Mutating a minibinder against a rhodanese-like domain-containing protein from Eubacteriales

Target sequence: MTGYRQTLYATISFQELEQWMDQEVPMKIIDLRDASSYAASHFTGAINLPYEEMDDWLTDLPWGETLVFYCSRGSTSMMVCNRLSTAGYMVVNVAGGYTFYKGRYTERMND

Starting binder, 94 residues: DDDEKIILYMDGNTVIINVVVPDDKEKLEALNLLANIMFEKGPKEVELTKKQLKKLADVFKNEKDEKKKIEKLKEILKEILPDVDIEEEDLEGF

Predicted structure:
Amino acid sequence: MTGYRQTLYATISFQELEQWMDQEVPMKIIDLRDASSYAASHFTGAINLPYEEMDDWLTDLPWGETLVFYCSRGSTSMMVCNRLSTAGYMVVNVAGGYTFYKGRYTERMND
Amino acid sequence: DDDEKIILYMDGNTVIINVVVPDDKEKLEALNLLANIMFEKGPKEVELTKKQLKKLADVFKNEKDEKKKIEKLKEILKEILPDVDIEEEDLEGF
Repeated sequence: MTGYRQTLYATISFQELEQWMDQEVPMKIIDLRDASSYAASHFTGAINLPYEEMDDWLTDLPWGETLVFYCSRGSTSMMVCNRLSTAGYMVVNVAGGYTFYKGRYTERMND
Repeated sequence: DDDEKIILYMDGNTVIINVVVPDDKEKLEALNLLANIMFEKGPKEVELTKKQLKKLADVFKNEKDEKKKIEKLKEILKEILPDVDIEEEDLEGF
């Protein structure tokens, strides 16, 4: 009998991500939204790796670092986390998506 | 099968899902909604069947009117989370 297993990644809130920022947890935060959305507003320190370009950036991801993914509403980041955790990356999904984030860790491109 | 159970549970400040759900955009959106409700409204465990997950996913796929979408989501969430008071603002934007 093959065993079924839980997901290989955790899902956190943006509030928990804020705590990780406050505690200077080593991580790389990745915004999966399109470039215009990222430019207008994104989580502080996030880099933009648009989901539609995943085949282009996938092989450039660092091993051995915690990779934190968010998108607009959360489904795309779960798809990415499903794929990357199966490949052995240490990944975290952020629930709710950036659309609903009204917290203190916001920046925009050229700020 | 439609009666199989999916469990989301809180482990510390993180949510874990007991099974890997296929890459179905609307199903993953539904799971993301449930996780967000856990963070905002407090339940530490959510259990649903694959049939109930499909019901949620079908609302995201088929319902274009935001007000009707919220109403249908609330009905299904009352089945899944009868003890949680789900408000309209909890569902806006999904």

The site combines an extended target loop, R5 to S13, with nearby helices and the loops holding R73, G74, A95 and G96. The binder's second strand lies along the extended loop, making backbone hydrogen bonds to target T7 and T11. Its first helix reaches from target S75, M78 and M79 across to I12 and S13.

Nothing here has been tested in an assay: the structures and all effects on binding are a model's predictions. Each step is compared with the reference, the best design so far, and its mutations are carried forward only if it becomes the new reference.

1. What does N32Y+F39Y do to the starting design? Prediction: It ranks far lower. Both positions are on the binder's first helix, where N32 hydrogen-bonds to the backbone of target R73 and G96, and F39 rests against target T11, I12, S13 and A95. The variant has no reliable placement on the target. Either tyrosine may disturb a close fit, but their effects cannot be separated.

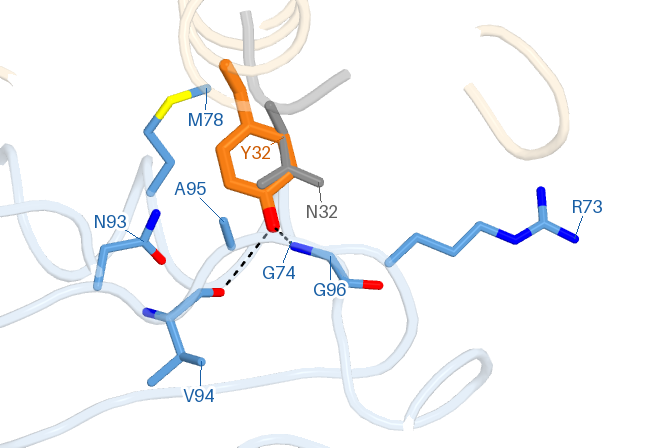
N32Y is shown near target R73, G74, A95 and G96, with the old side chain gray, the new one orange and target residues blue. Only one of the repeated predictions is pictured each time, with dashes for its possible hydrogen bonds; the text counts only contacts that most of the models share.

2. How does L28W+G93A fare? Prediction: Computed binding goes down. On the first helix, tryptophan keeps the leucine's contacts with target S75, M78 and M79 and adds N82. In the binder's tail, A93 meets target F100 but loses the backbone hydrogen bond that glycine makes to target R73. That loss could be the cost, as could the bulk of tryptophan.

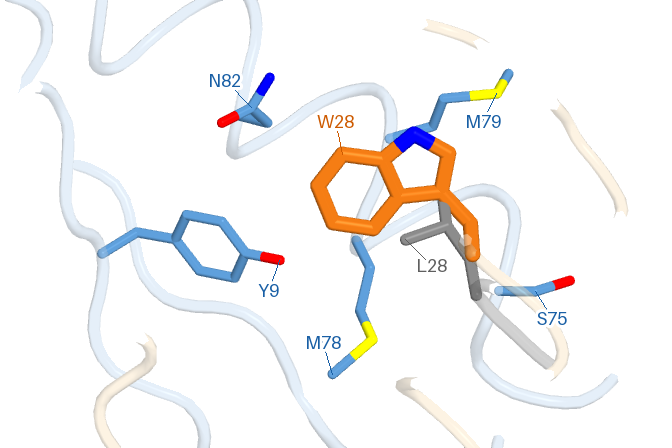
L28W is shown with target S75, M78, M79 and N82.

3. What follows from I17Q+N32Y? Prediction: Predicted affinity is much lower. In the reference, binder I17 ties the second strand to target T7 through its backbone, while N32 bonds to the backbone of target R73 and G96. No convincing complex emerges after the change. Glutamine may support the strand less well, or tyrosine may be a poor substitute for the small amide.

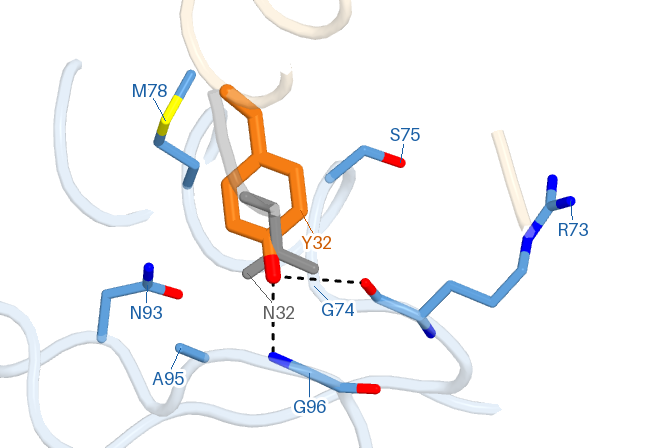
N32Y is shown among target R73, G74, S75 and G96.

4. What is the effect of V15S+D23M? Prediction: The design ranks far lower. Binder V15 pairs backbone to backbone with target T11, whereas D23, in a loop, only grazes target M79 and N82. The variant's position is too uncertain to assign contacts. Serine favors strands less than valine does and might loosen the pairing, though removing the aspartate's charge may also matter.

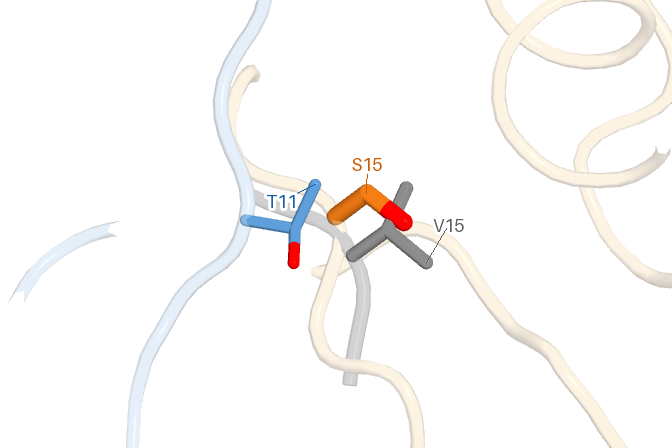
V15S is shown beside target T11.

5. How does F39Y+F94K compare with the reference? Prediction: Computed binding goes down sharply. Binder F39 sits against target T11, I12, S13 and A95, while the terminal F94 just brushes target R73. The model cannot settle on a bound arrangement. A hydroxyl may be awkward in the F39 site, and a lysine could repel target R73, but neither explanation is isolated.

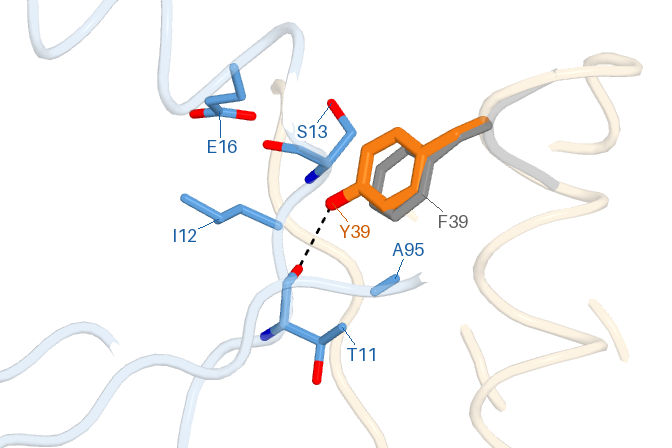
F39Y is shown with target T11, I12, S13 and A95.

6. Does V21Q change the ranking? Prediction: It ranks lower. This binder loop position has marginal contact with target N82 as valine, and with target R5 and N82 as glutamine. Nearby, binder I16 loses its packing against target A10, and binder V20 against target T7. The valine may therefore help indirectly, by holding its neighbors in place.

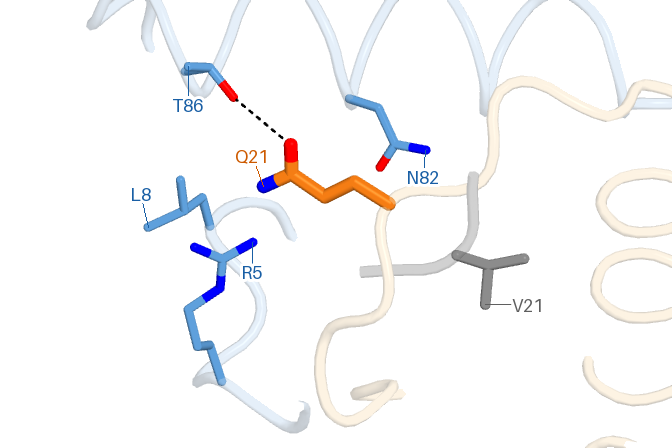
V21Q is shown near target R5, L8, N82 and T86.

7. What happens with F94Y? Prediction: Predicted affinity is about the same. Either ring at the binder's end only skims target R73, so the added hydroxyl seems to find little to do. A contact appears between binder K50 and target Y4 without evident benefit, and the starting design remains the reference.

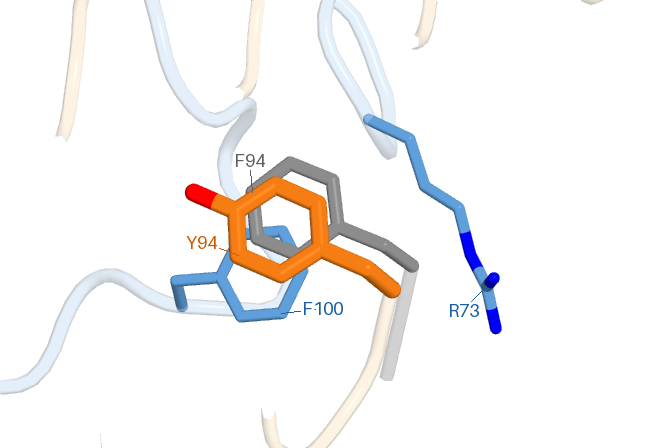
F94Y is shown with target R73 and F100.

8. Where does T14R+V19R place the design? Prediction: It ranks higher and becomes the reference, with both mutations carried forward. On the second strand, R14 keeps the threonine's contacts with target A10 and I12 and also reaches target W20. Binder R19, like the valine before it, stays at the fringe of target R5, Q6 and T7. Arginine's long chain and flat charged tip suit an aromatic neighbor, making the W20 contact a plausible source of the gain, although neither mutation is tested alone.

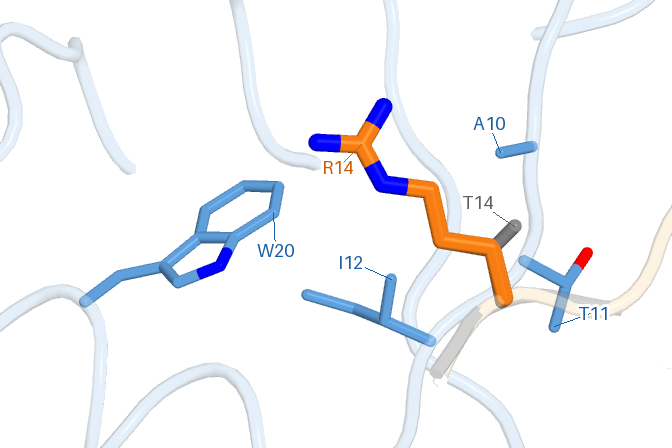
T14R is shown with target A10, T11, I12 and W20.

9. What does L31A do? Prediction: Computed binding goes down. Binder L31, on the first helix, leans against target M78. Alanine still touches that methionine, but its single methyl group presumably covers less of the nonpolar surface. Keeping a contact need not mean keeping its value.

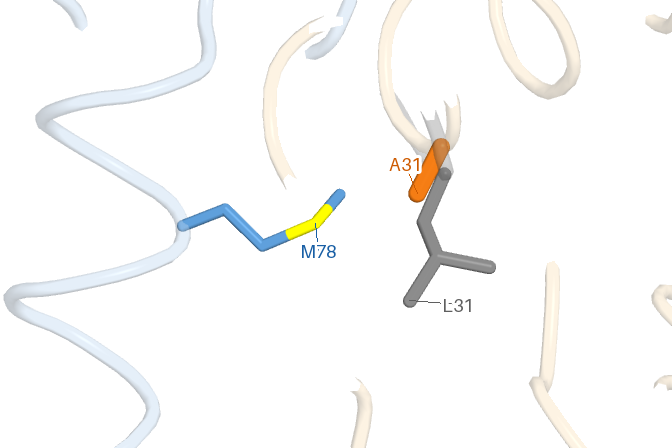
L31A is shown beside target M78.

10. Does F94H make a difference? Prediction: The rank is essentially unchanged, and the reference keeps F94. Histidine, like phenylalanine, makes only glancing contact with target R73, while binder E29 loses its packing against target S75. Together with F94Y, this suggests that the kind of ring at the binder's end matters little.

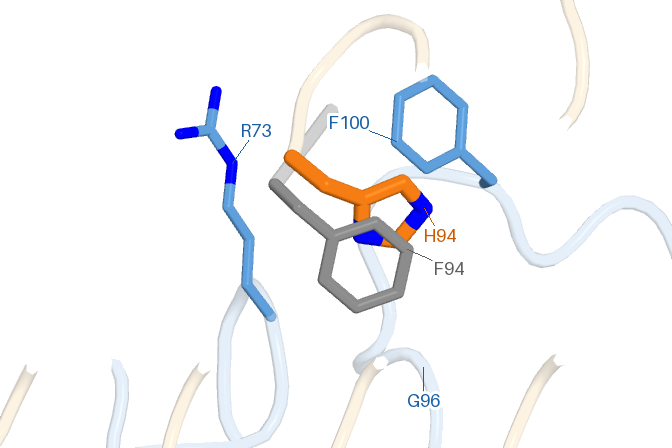
F94H is shown near target R73, G96 and F100.

11. How does the design respond to N32D+F39Q? Prediction: Predicted affinity is far lower, and no dependable complex is found. Aspartate is about the size of asparagine, but its side chain cannot donate hydrogen bonds, which may be what the backbone at target R73 and G96 requires. Glutamine puts a polar amide in place of the ring lying against target T11, I12, S13 and A95. Either change could account for the drop.

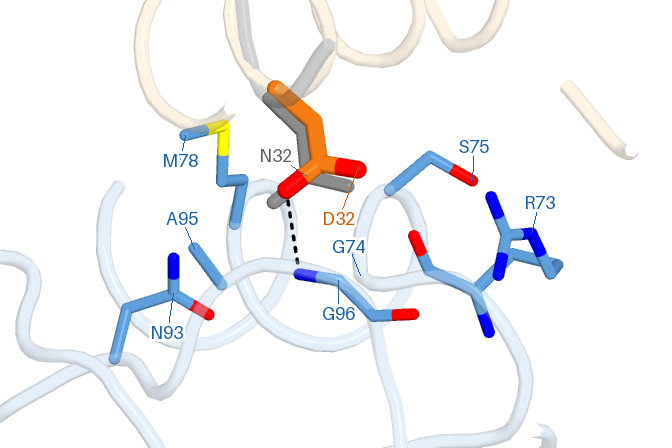
N32D is shown among target R73, G74, A95 and G96.

12. What comes of L28E? Prediction: The variant ranks much lower. Glutamate touches target M78 and M79 just as leucine does, and binder F94 gains packing against target R73. The likely trouble is chemical: a carboxylate pressed against methionines gives up contact with water and receives no opposite charge in return.

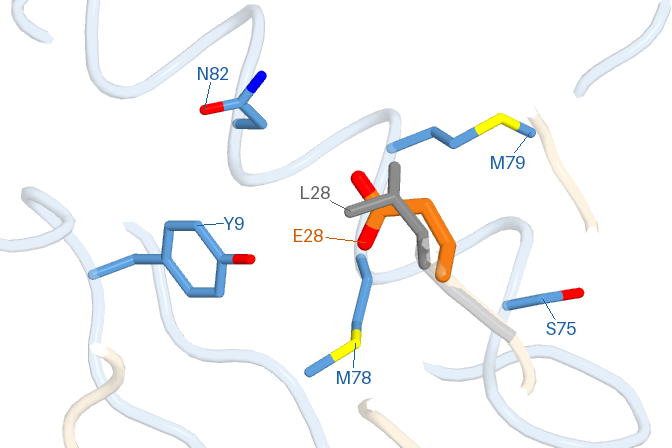
L28E is shown with target S75, M78, M79 and N82.

13. What about V15I+R19H? Prediction: Predicted affinity is lower. Binder I15 preserves the backbone hydrogen bond to target T11. H19 forms a backbone bond to target R5, which the arginine only grazes, but binder N18 loses its own to target Q6. The altered pairing may be a poor trade, or the larger isoleucine may fit less well; the contacts do not settle it.

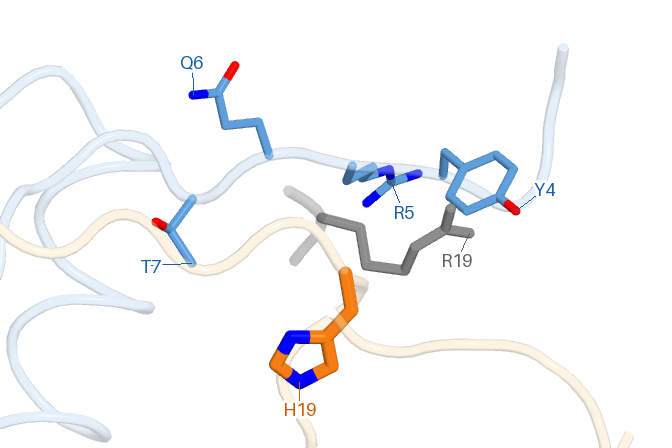
R19H is shown alongside target Y4, R5, Q6 and T7.

14. How does L28F fare? Prediction: Computed binding goes up, and the mutation joins T14R+V19R in the new reference. Where leucine contacts target M78 and M79, phenylalanine also covers target S75 and N82. Binder D23 gains contact with target R83 as well. Aromatic rings pack well with methionine, so broader nonpolar coverage is a reasonable explanation. Tryptophan reaches the same residues in step 2, where the lower rank could reflect its size or the accompanying G93A.

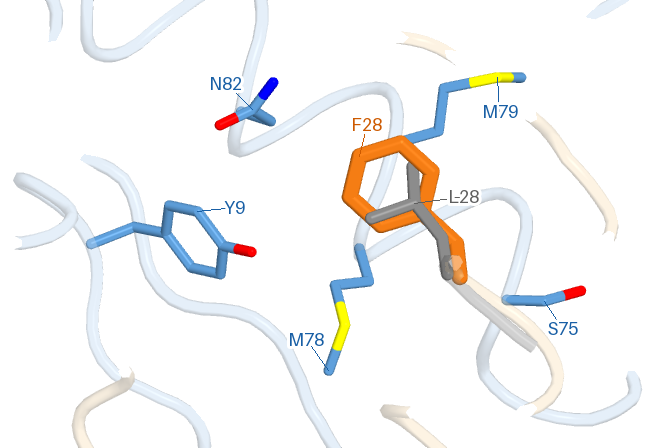
L28F is shown with target S75, M78, M79 and N82.

15. What is the result of F39W+E92L? Prediction: It ranks far lower. Binder E92, in the tail, has only faint contact with target F100, while F39 is seated against target T11, I12, S13 and A95. The variant cannot be placed with confidence. Tryptophan may not fit a site that suits phenylalanine, though the tail mutation could contribute.

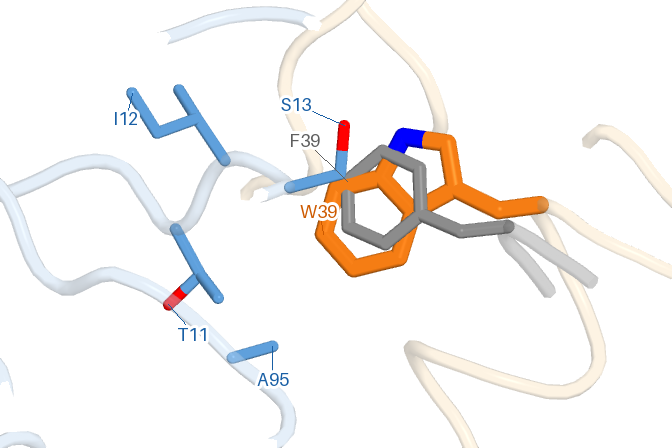
F39W is shown against target T11, I12, S13 and A95.

16. What happens with A35L+F39P? Prediction: Computed binding goes down steeply, and the binding mode is left uncertain. Binder A35 lies a helical turn from F39 and scarcely reaches target T11 and A95, but leucine might crowd that space. Proline removes the ring's packing around target I12 and tends to disrupt helices, so the binder's own shape may suffer too.

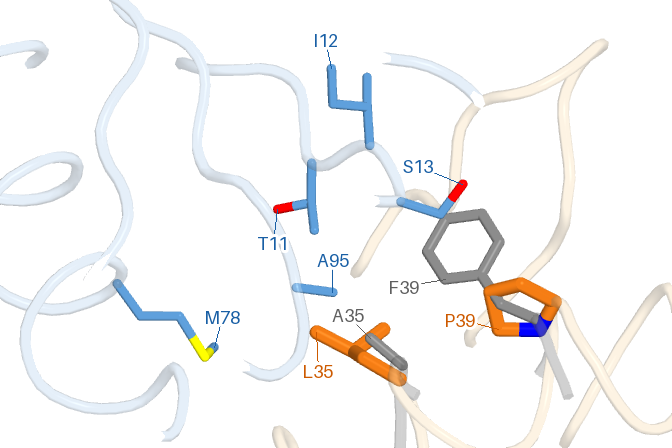
A35L+F39P is shown with target T11, I12, S13, M78 and A95.

17. Where does K25P+N32Y land? Prediction: Predicted affinity is much lower. Here the tyrosine can be placed: it lies against target R73, G74, S75, M78 and A95, and bonds to the backbone of target G96 and G97 instead of R73 and G96. Binder position 25 stays peripheral, near target S75. Binder E29 gains a hydrogen bond to that serine, but L31 loses its packing on target M78, and F94 on target F100. The bulky ring may displace its neighbors, or proline may alter the start of the helix.

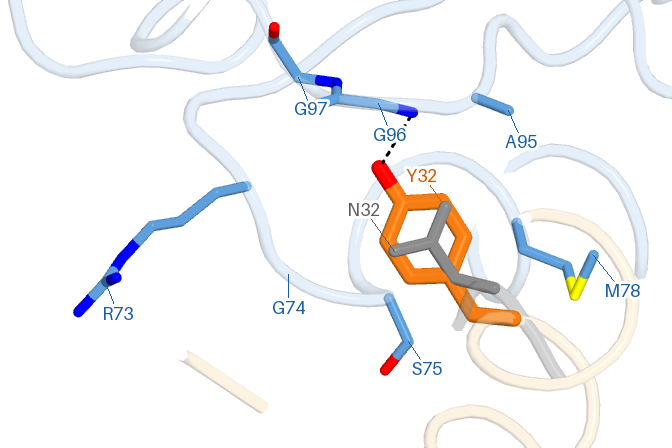
N32Y is shown among target R73, G74, S75, M78, A95, G96 and G97.

18. Does D23W alter the ranking? Prediction: The design ranks lower. In the reference, this binder loop aspartate both touches target R83 and forms a salt bridge with it. Tryptophan keeps the contact but loses the bridge, suggesting that charge is worth more here than a large surface.

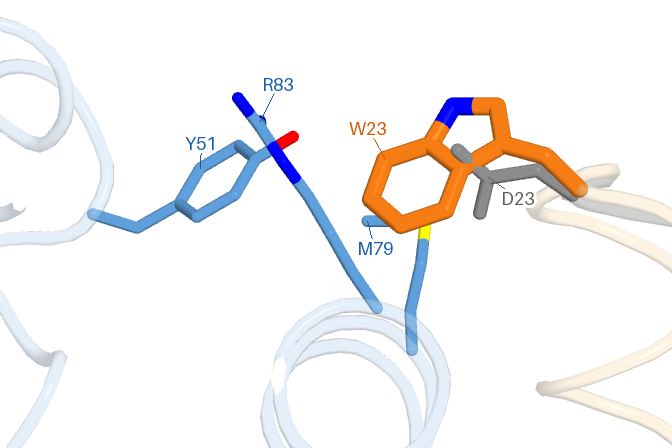
D23W is shown near target Y51, M79 and R83.

19. What does I17Q+N32Y do to the current reference? Prediction: It ranks far lower, as in step 3. The reference has binder I17 bonded to target T7, and binder N32 to the backbone of target R73 and G96; the variant again yields no trustworthy arrangement. The mutations adopted since then do not rescue this pair.

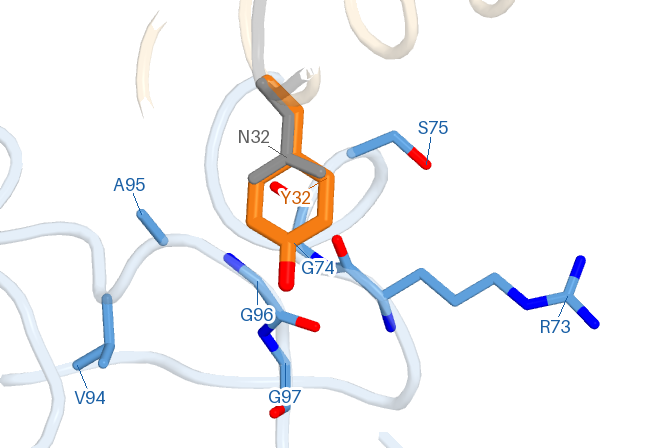
N32Y, laid onto the earlier design's pose, is shown with target R73, G74, A95, G96 and G97.

The best design overall is the reference from step 14, T14R+V19R+L28F. It ranks far higher than the starting design, and its interface is predicted with confidence.

Final binder: DDDEKIILYMDGNRVIINRVVPDDKEKFEALNLLANIMFEKGPKEVELTKKQLKKLADVFKNEKDEKKKIEKLKEILKEILPDVDIEEEDLEGF

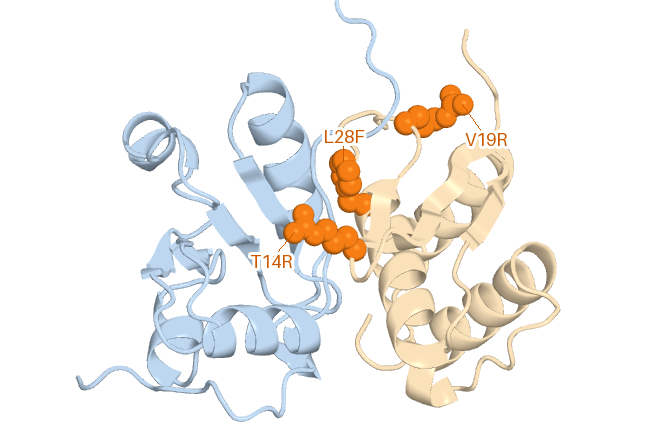
The whole final complex is shown with the target pale blue, the binder pale orange and the side chains of T14R+V19R+L28F as orange spheres.

What does this target want from a binder? The predictions favor a strand and adjoining loop that pair with the target's backbone, through binder V15, I17, N18 and V20. Binder Y9 and N13 add hydrogen bonds to target Q6 and E16. Arginines at binder positions 14 and 19 are favored as a pair, with R14 reaching target W20, and valine is preferred to glutamine at position 21.

On the binder's helix, the clearest preference is for substantial nonpolar side chains over the target's methionines: phenylalanine at 28 and leucine at 31. Glutamate at 28 and alanine at 31 are best avoided. Beside this patch, the predictions favor an acidic residue at binder position 23, facing target R83.

They also favor keeping binder N32, a small amide that bonds to the target's backbone, and F39, a plain aromatic ring against target I12 and its neighbors. Every variant that replaces either ranks far lower, though each carries a second mutation. Binder G93 is worth keeping on weaker evidence, while position 94 accepts phenylalanine, tyrosine or histidine with little change in predicted affinity.